# A nanobody against a helical face of a PhoU domain-containing protein

The site on this PhoU domain-containing protein from Sphingomonadales posed a problem of mixed chemistry. Aliphatic side chains lay along its helices among carboxylates, glutamine amides and a histidine, so a binder had to cover hydrocarbon without leaving buried polar groups unpaired.

Target sequence: MDILEKQTAELCRAIADEIRQVSLLVEELAKVLVDDEEVALKHIHRLQAFDLVIQRAGESARVLDHLAAGVHTHQAIDAVCLEALQDRLRAATQLN

Starting nanobody: QVQLVETGGGLVQPGGSLRLSCAASGFIFRLSPMGWARQVPGKGLEWVSRIDVDGGTDYQDSVKGRFTISRDNAKSTVYLQMNSLKPEDTAVYYCAKFPQDDPNAISLWGQGTQVTVSS

The two are predicted to dock like this:
Amino acid sequence: MDILEKQTAELCRAIADEIRQVSLLVEELAKVLVDDEEVALKHIHRLQAFDLVIQRAGESARVLDHLAAGVHTHQAIDAVCLEALQDRLRAATQLN
Amino acid sequence: QVQLVETGGGLVQPGGSLRLSCAASGFIFRLSPMGWARQVPGKGLEWVSRIDVDGGTDYQDSVKGRFTISRDNAKSTVYLQMNSLKPEDTAVYYCAKFPQDDPNAISLWGQGTQVTVSS
Repeated sequence: MDILEKQTAELCRAIADEIRQVSLLVEELAKVLVDDEEVALKHIHRLQAFDLVIQRAGESARVLDHLAAGVHTHQAIDAVCLEALQDRLRAATQLN
Repeated sequence: QVQLVETGGGLVQPGGSLRLSCAASGFIFRLSPMGWARQVPGKGLEWVSRIDVDGGTDYQDSVKGRFTISRDNAKSTVYLQMNSLKPEDTAVYYCAKFPQDDPNAISLWGQGTQVTVSS
């Protein structure tokens, strides 16, 4: 692996870590809100958006982890569990 | 990281019962609709049951009245009580998380648990 490829892999890992940190902050806020029974009972369906944000962030970070480990783009995208995210990533890379 | 661990499968005679459990971690369980899907031999993956965040339940027609889905938010656990089991219920059963951007799609994260209904 040449220096540029190694630097790119390190950047992918660093960006994945940043995404996970953002996701952790969002998760902490969401837990505070859902632990408030009045808020949870009144707004449960709106609060469900936090689950989607956290899951999308986690899956996106995992794609970057795979790329940093040398996994080919096609295989990294195939490992995505959220179908809508997978479809967007395939479209962005034109792997239709 | 979403993790779902299914347990409780086994071999049972027709008419018998099993209770499946799914331990969930890596997400805010209370905010996620959960469910069960199964991989029947010689057929594709099919949904079995769903339980929403407000406790509302839904079932595939072939299991209505025989299967009961439930959730324990304090334990981050989903259950499937399977009664009056039939040979056609033989399958690998997967706990499922329903993603918010496609609430009809099923996300599988575990290895599943084998249920075999045979004399």

All structures and binding outcomes were computational predictions, and none was measured. Numbering ran sequentially along each chain, following no antibody scheme.

Initially, the nanobody's CDR1 loop lay against target residues from Glu27 to Gln48, and CDR2 met target Ile44 and Gln48. CDR3 reached target Leu52 and Leu82, and its Lys97 formed a salt bridge with target Asp51. Each variant was made from the incumbent, the best design so far.

## 1. P99A+A105G+S107L

Mutated by P99A+A105G+S107L, the binder was predicted to bind more strongly and became the incumbent. In CDR3, Ser107 had only grazed target Gln55 and Cys81, whereas leucine packed against Gln55 and Leu82. Binder Ala99 kept little of proline's contact with target Leu82, and Gly105 gave up a faint touch on target Glu83.

Elsewhere, binder Asp54 gained a hydrogen bond to target His45, while binder Lys97 lost its bond to Gln55 and binder Leu31 left Gln48. The added nonpolar surface at 107 plausibly helped, but no mutation was isolated.

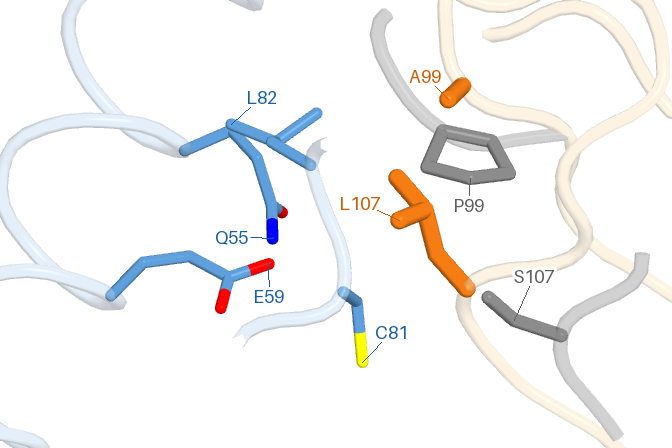
S107L and P99A near target Gln55, Glu59, Cys81 and Leu82, with the old binder laid onto the new pose (old side chains gray, new orange, target blue). In every panel, a dashed line is a polar contact in that particular model; the description keeps to bonds found in a majority of the models.

## 2. P33I

P33I raised the predicted affinity and was carried forward. Isoleucine, like proline, merely brushed target Gln48, but binder Asp52 gained a hydrogen bond to that glutamine. The benefit may have been indirect, with removal of the proline ring letting CDR1 and neighbouring CDR2 settle differently.

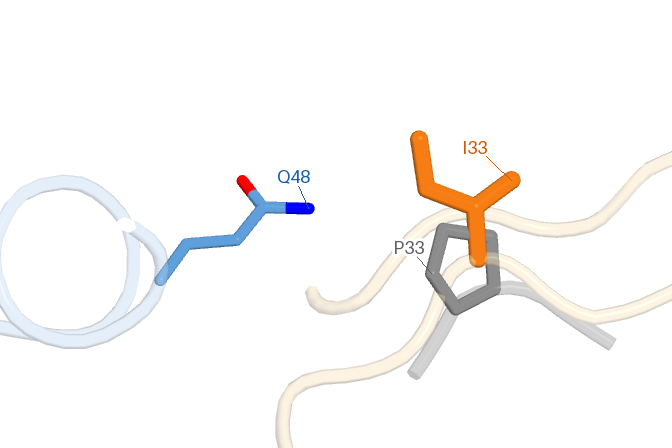
P33I beside target Gln48.

## 3. R30T+D52N+D101G

The binder with R30T+D52N+D101G was a weaker predicted hit than the incumbent. Binder position 30 exchanged packing on target Ile44 for Val34, and Asn52 preserved the hydrogen bond to target Gln48. In CDR3, Gly101 lost aspartate's light contacts with target Leu52, Leu82 and Ala84. Uncovering Ile44 or loosening CDR3 could each have contributed.

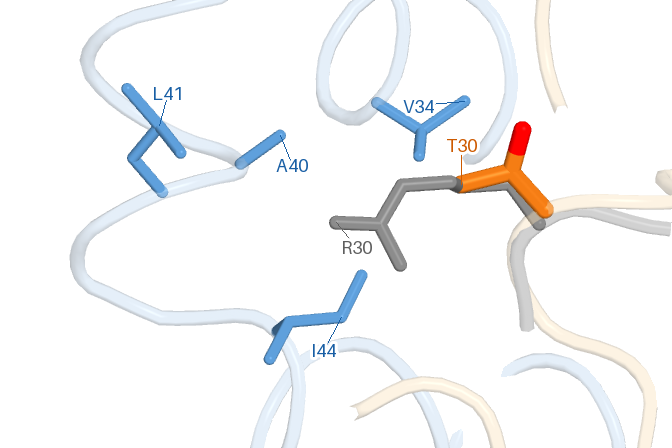
R30T with target Val34, Ala40, Leu41 and Ile44.

## 4. Q100F+D101P+L107E

With Q100F+D101P+L107E, computed binding came out far weaker. Binder Phe100 and Pro101 both rested on target Leu52, but phenylalanine could not reproduce glutamine's hydrogen bond to the backbone of target Gln48. Binder Glu107 lost leucine's packing on target Cys81 and Leu82 and brought a carboxylate near target Asp51. Repulsion was a likely cost, though inseparable from the other changes.

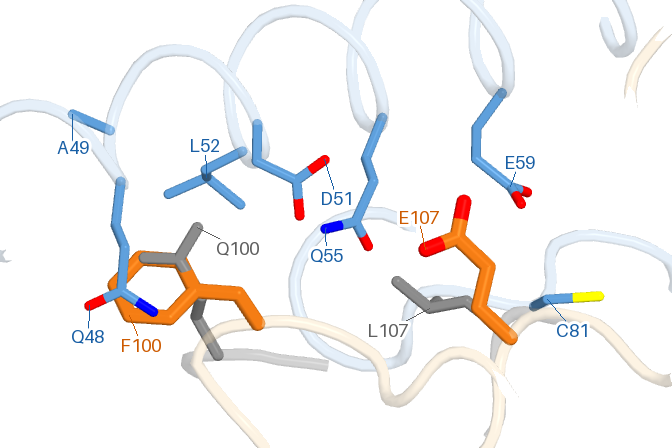
Q100F and L107E with target residues including Gln48, Asp51, Leu52 and Gln55.

## 5. L107I

The L107I variant was judged equivalent in predicted binding, and leucine stayed. Isoleucine still lay against target Gln55 and Leu82, although it lost Cys81. The position apparently tolerated either branching pattern in an aliphatic side chain of this size.

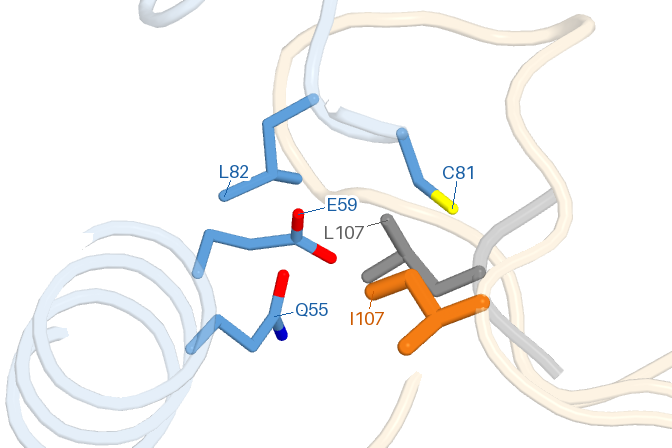
L107I with target Gln55, Glu59, Cys81 and Leu82.

## 6. I28A+S32I+V53I

When I28A+S32I+V53I was included, the binder was expected to underperform the incumbent. Binder Ala28 still touched target Ala30 and Lys31, but a backbone hydrogen bond replaced the packing on target Glu27. Binder Ile32 pressed on target Asp51, which serine had scarcely reached, and Ile53 extended valine's contacts to target His45.

Binder Arg30 left target Ile44 for a salt bridge with Glu37, binder Leu31 gained packing, and binder Asp54 lost its bond to His45. The added contacts seemingly did not repay the losses, perhaps because some set hydrocarbon against polar groups.

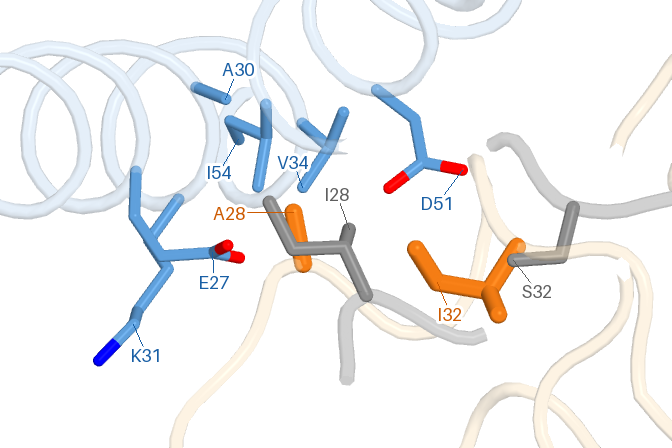
I28A and S32I with target Glu27, Ala30, Lys31, Val34, Asp51 and Ile54.

## 7. I28T+D101L+D102K

Mutated by I28T+D101L+D102K, the binder was predicted to bind far less strongly. No reliable pose emerged, so the new contacts could not be read. Lysine might have relieved the repulsion between binder Asp102 and target Glu83, but the variant also sacrificed Asp101 and the isoleucine that had covered target Glu27, Ala30 and Lys31.

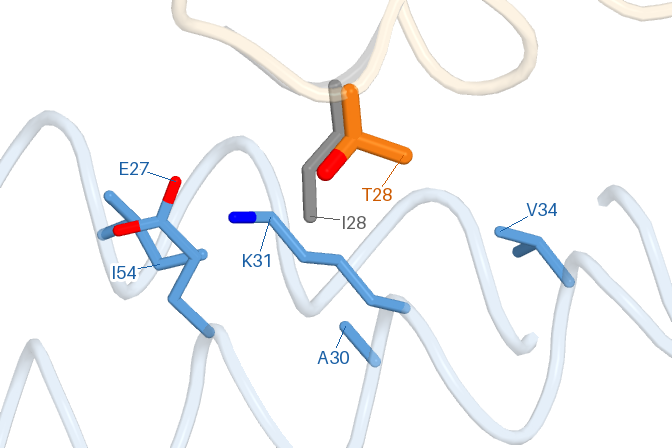
I28T, with the variant laid onto the earlier design's pose, near target Glu27, Ala30, Lys31, Val34 and Ile54.

## 8. V53Q

V53Q lowered the predicted affinity sharply. Glutamine kept valine's packing on target Ile44 and Gln48 and added a hydrogen bond to the latter. However, binder Asp52 lost its own bond to Gln48, and binder Gln100 lost both its bond and its packing there. The new amide probably competed with established partners, costing more than it supplied.

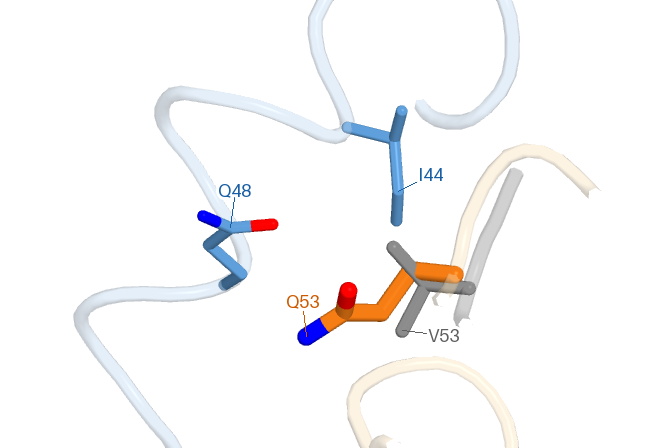
V53Q with target Ile44 and Gln48.

## 9. T57K

The binder with T57K was a comparable hit by prediction, and the mutation was not kept. Neither threonine nor lysine at this CDR2 position made lasting contact with the target, so the added charge presumably remained in solvent.

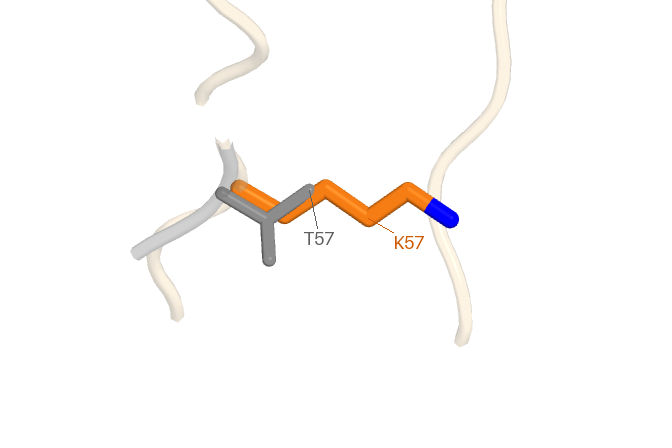
T57K, with no target residue near enough to be drawn.

## 10. R30L

With R30L, modelled binding came out stronger, and this variant became the incumbent. Arginine had leaned on target Ile44, whereas leucine spanned Val34 and Ile44. A wholly nonpolar side chain probably suited this aliphatic patch better than one ending in a strongly hydrated charge.

CDR3 also rearranged its contacts. Binder Gln100 left target Gln48 to pack on Leu52 and make a backbone hydrogen bond to Gln55, while binder Asp101 settled against target Leu82.

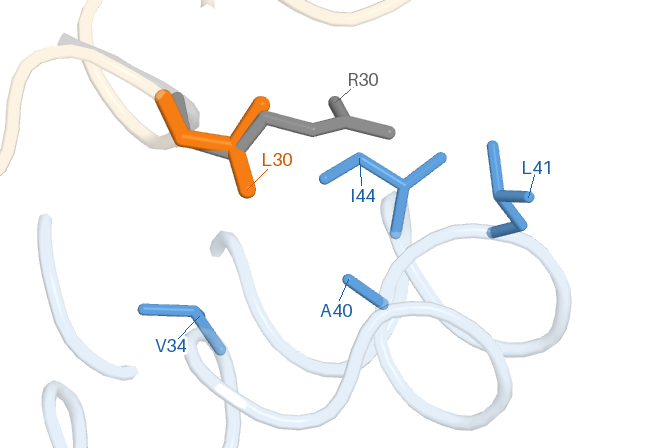
R30L with target Val34, Ala40, Leu41 and Ile44.

## 11. I28T+V53L+L107E

The I28T+V53L+L107E variant was judged far worse in predicted binding, and it could not be placed reliably on the target. All the replaced side chains had supplied aliphatic packing. Binder Leu107 had by now lain against target Gln55 and Glu59, a plausibly hostile setting for glutamate, but no contacts were available to apportion the loss.

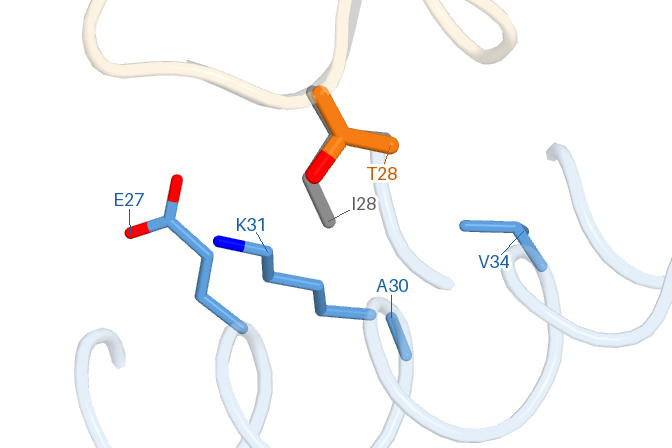
I28T, with the variant superposed on the earlier design's pose, near target Glu27, Ala30, Lys31 and Val34.

## 12. I28W

As long as it carried I28W, the binder was expected to fall far short of the incumbent. Isoleucine had fitted against target Glu27, Ala30 and Lys31, roughly a turn of helix, whereas tryptophan gave no dependable pose. The indole was perhaps too bulky for that surface, suggesting that shape mattered as well as hydrophobicity.

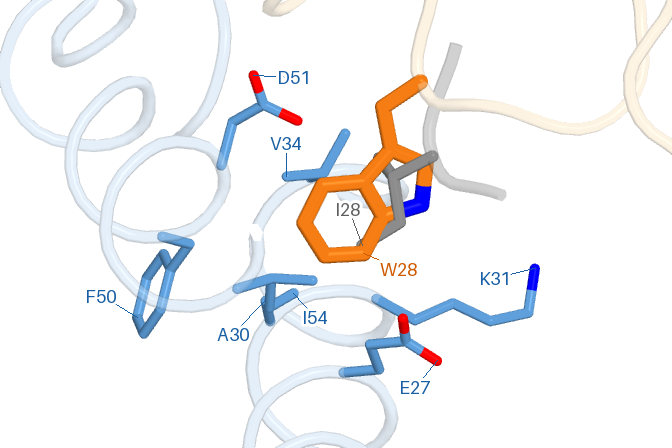
I28W with target residues including Glu27, Ala30, Lys31 and Phe50.

## 13. S32D+I33T+D101L

Mutated by S32D+I33T+D101L, the binder was predicted to bind much less strongly, and its pose was uncertain. In the incumbent, Asp101 had hydrogen-bonded to the backbone of target Glu83 and Ala84, which a leucine side chain could not do. Binder Asp32 might also have repelled target Asp51, and Thr33 replaced a previously favourable isoleucine.

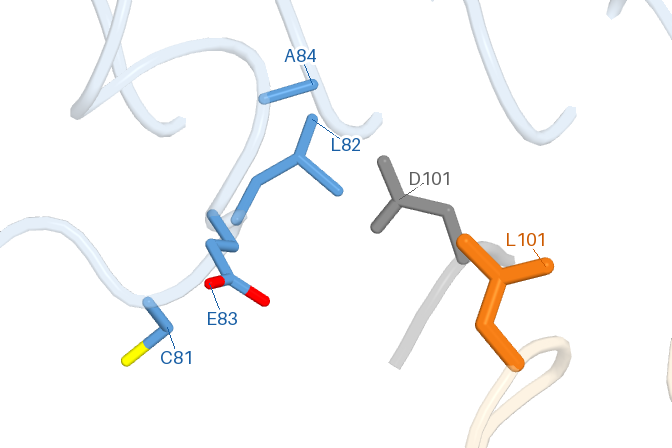
D101L with target Cys81, Leu82, Glu83 and Ala84.

## 14. D54Q

Relative to the incumbent, D54Q lowered the computed affinity. Aspartate had both packed against and hydrogen-bonded to target His45, but the longer glutamine lay on target Ile44 instead. Binder Asp52 also lost its bond to target Gln48. The short carboxylate seemed to help hold CDR2 in register with its polar partners.

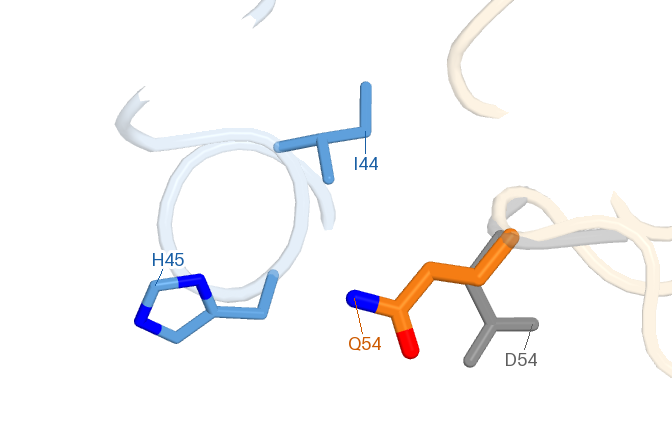
D54Q with target Ile44 and His45.

## 15. I106L

The binder with I106L was modelled as a hit comparable to the incumbent, which was retained. Both isomers only skimmed target Cys81. Binder Ala99 gained packing on that cysteine, without evident benefit.

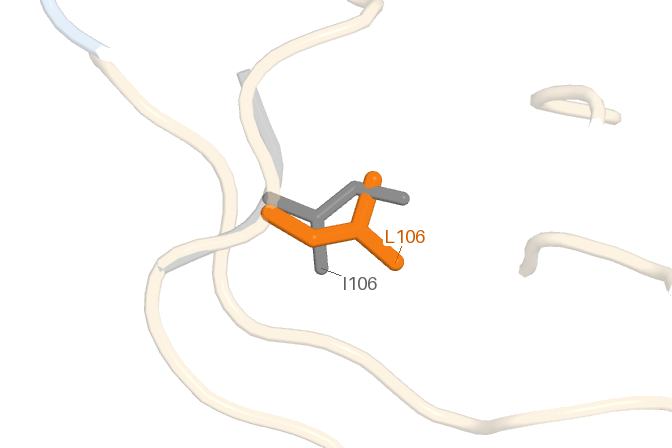
I106L, with no target residue within drawing distance.

## 16. D101L

With D101L, predicted binding came out far weaker. Aspartate had packed on target Leu82 and Glu83 and hydrogen-bonded to the backbone of Glu83 and Ala84; leucine made only glancing contact with target Leu52. Binder Gln100 returned to target Gln48, and binder Leu107 lost target Glu59.

Backbone NH groups near the start of a helix are good partners for a carboxylate, and such pairing probably anchored CDR3. This mutation alone could have explained much of the loss in variant 13.

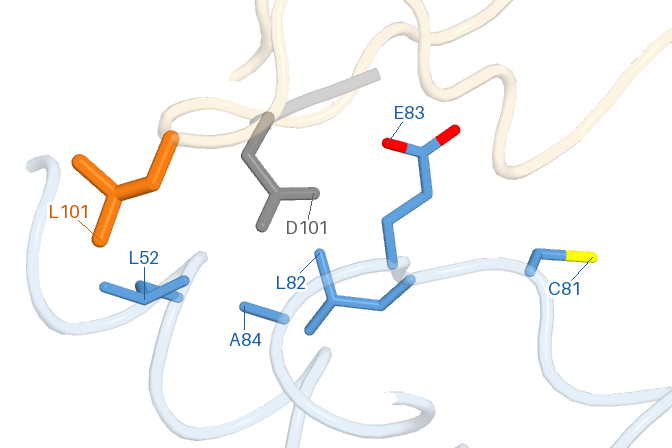
D101L with target Leu52, Cys81, Leu82, Glu83 and Ala84.

## What the target asked of a binder

The best design was variant 10, carrying R30L+P33I+P99A+A105G+S107L. It was predicted to bind far better than the starting nanobody, with a confidently modelled interface.

Final sequence: QVQLVETGGGLVQPGGSLRLSCAASGFIFLLSIMGWARQVPGKGLEWVSRIDVDGGTDYQDSVKGRFTISRDNAKSTVYLQMNSLKPEDTAVYYCAKFAQDDPNGILLWGQGTQVTVSS

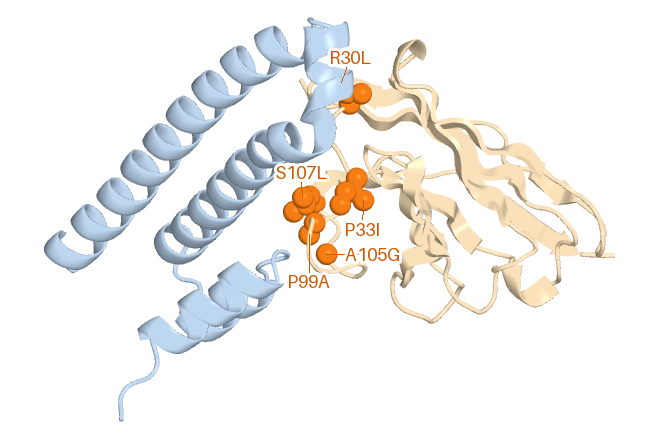
The whole final complex, with the target pale blue, the binder pale orange and side chains that differ from the start as orange spheres.

The predictions favoured medium-sized aliphatic side chains at the binder's packing positions: Ile28 on target Glu27, Ala30 and Lys31; Leu30 on target Val34 and Ile44; Val53 on target Ile44 and Gln48; and leucine or isoleucine at 107 beside target Gln55. Binder Ile33 was preferred to proline, apparently indirectly.

They also favoured short carboxylates facing hydrogen-bond donors, with binder Asp54 at target His45 and binder Asp101 at the backbone of target Glu83 and Ala84. Binder Leu31, Asp52, Lys97 and Gln100 completed the interface, meeting target Leu47, Gln48, Asp51 and Leu52 respectively, though none was varied alone.

The predictions argued against a bulky aromatic at binder position 28, a competing amide at 53, glutamine at 54 and leucine at 101. Less certainly, because the evidence came from combined mutations, they disfavoured a small or polar residue at 28 and acids at 32 or 107, near the target's own carboxylates. The changes tried at peripheral positions 57 and 106 offered no predicted gain.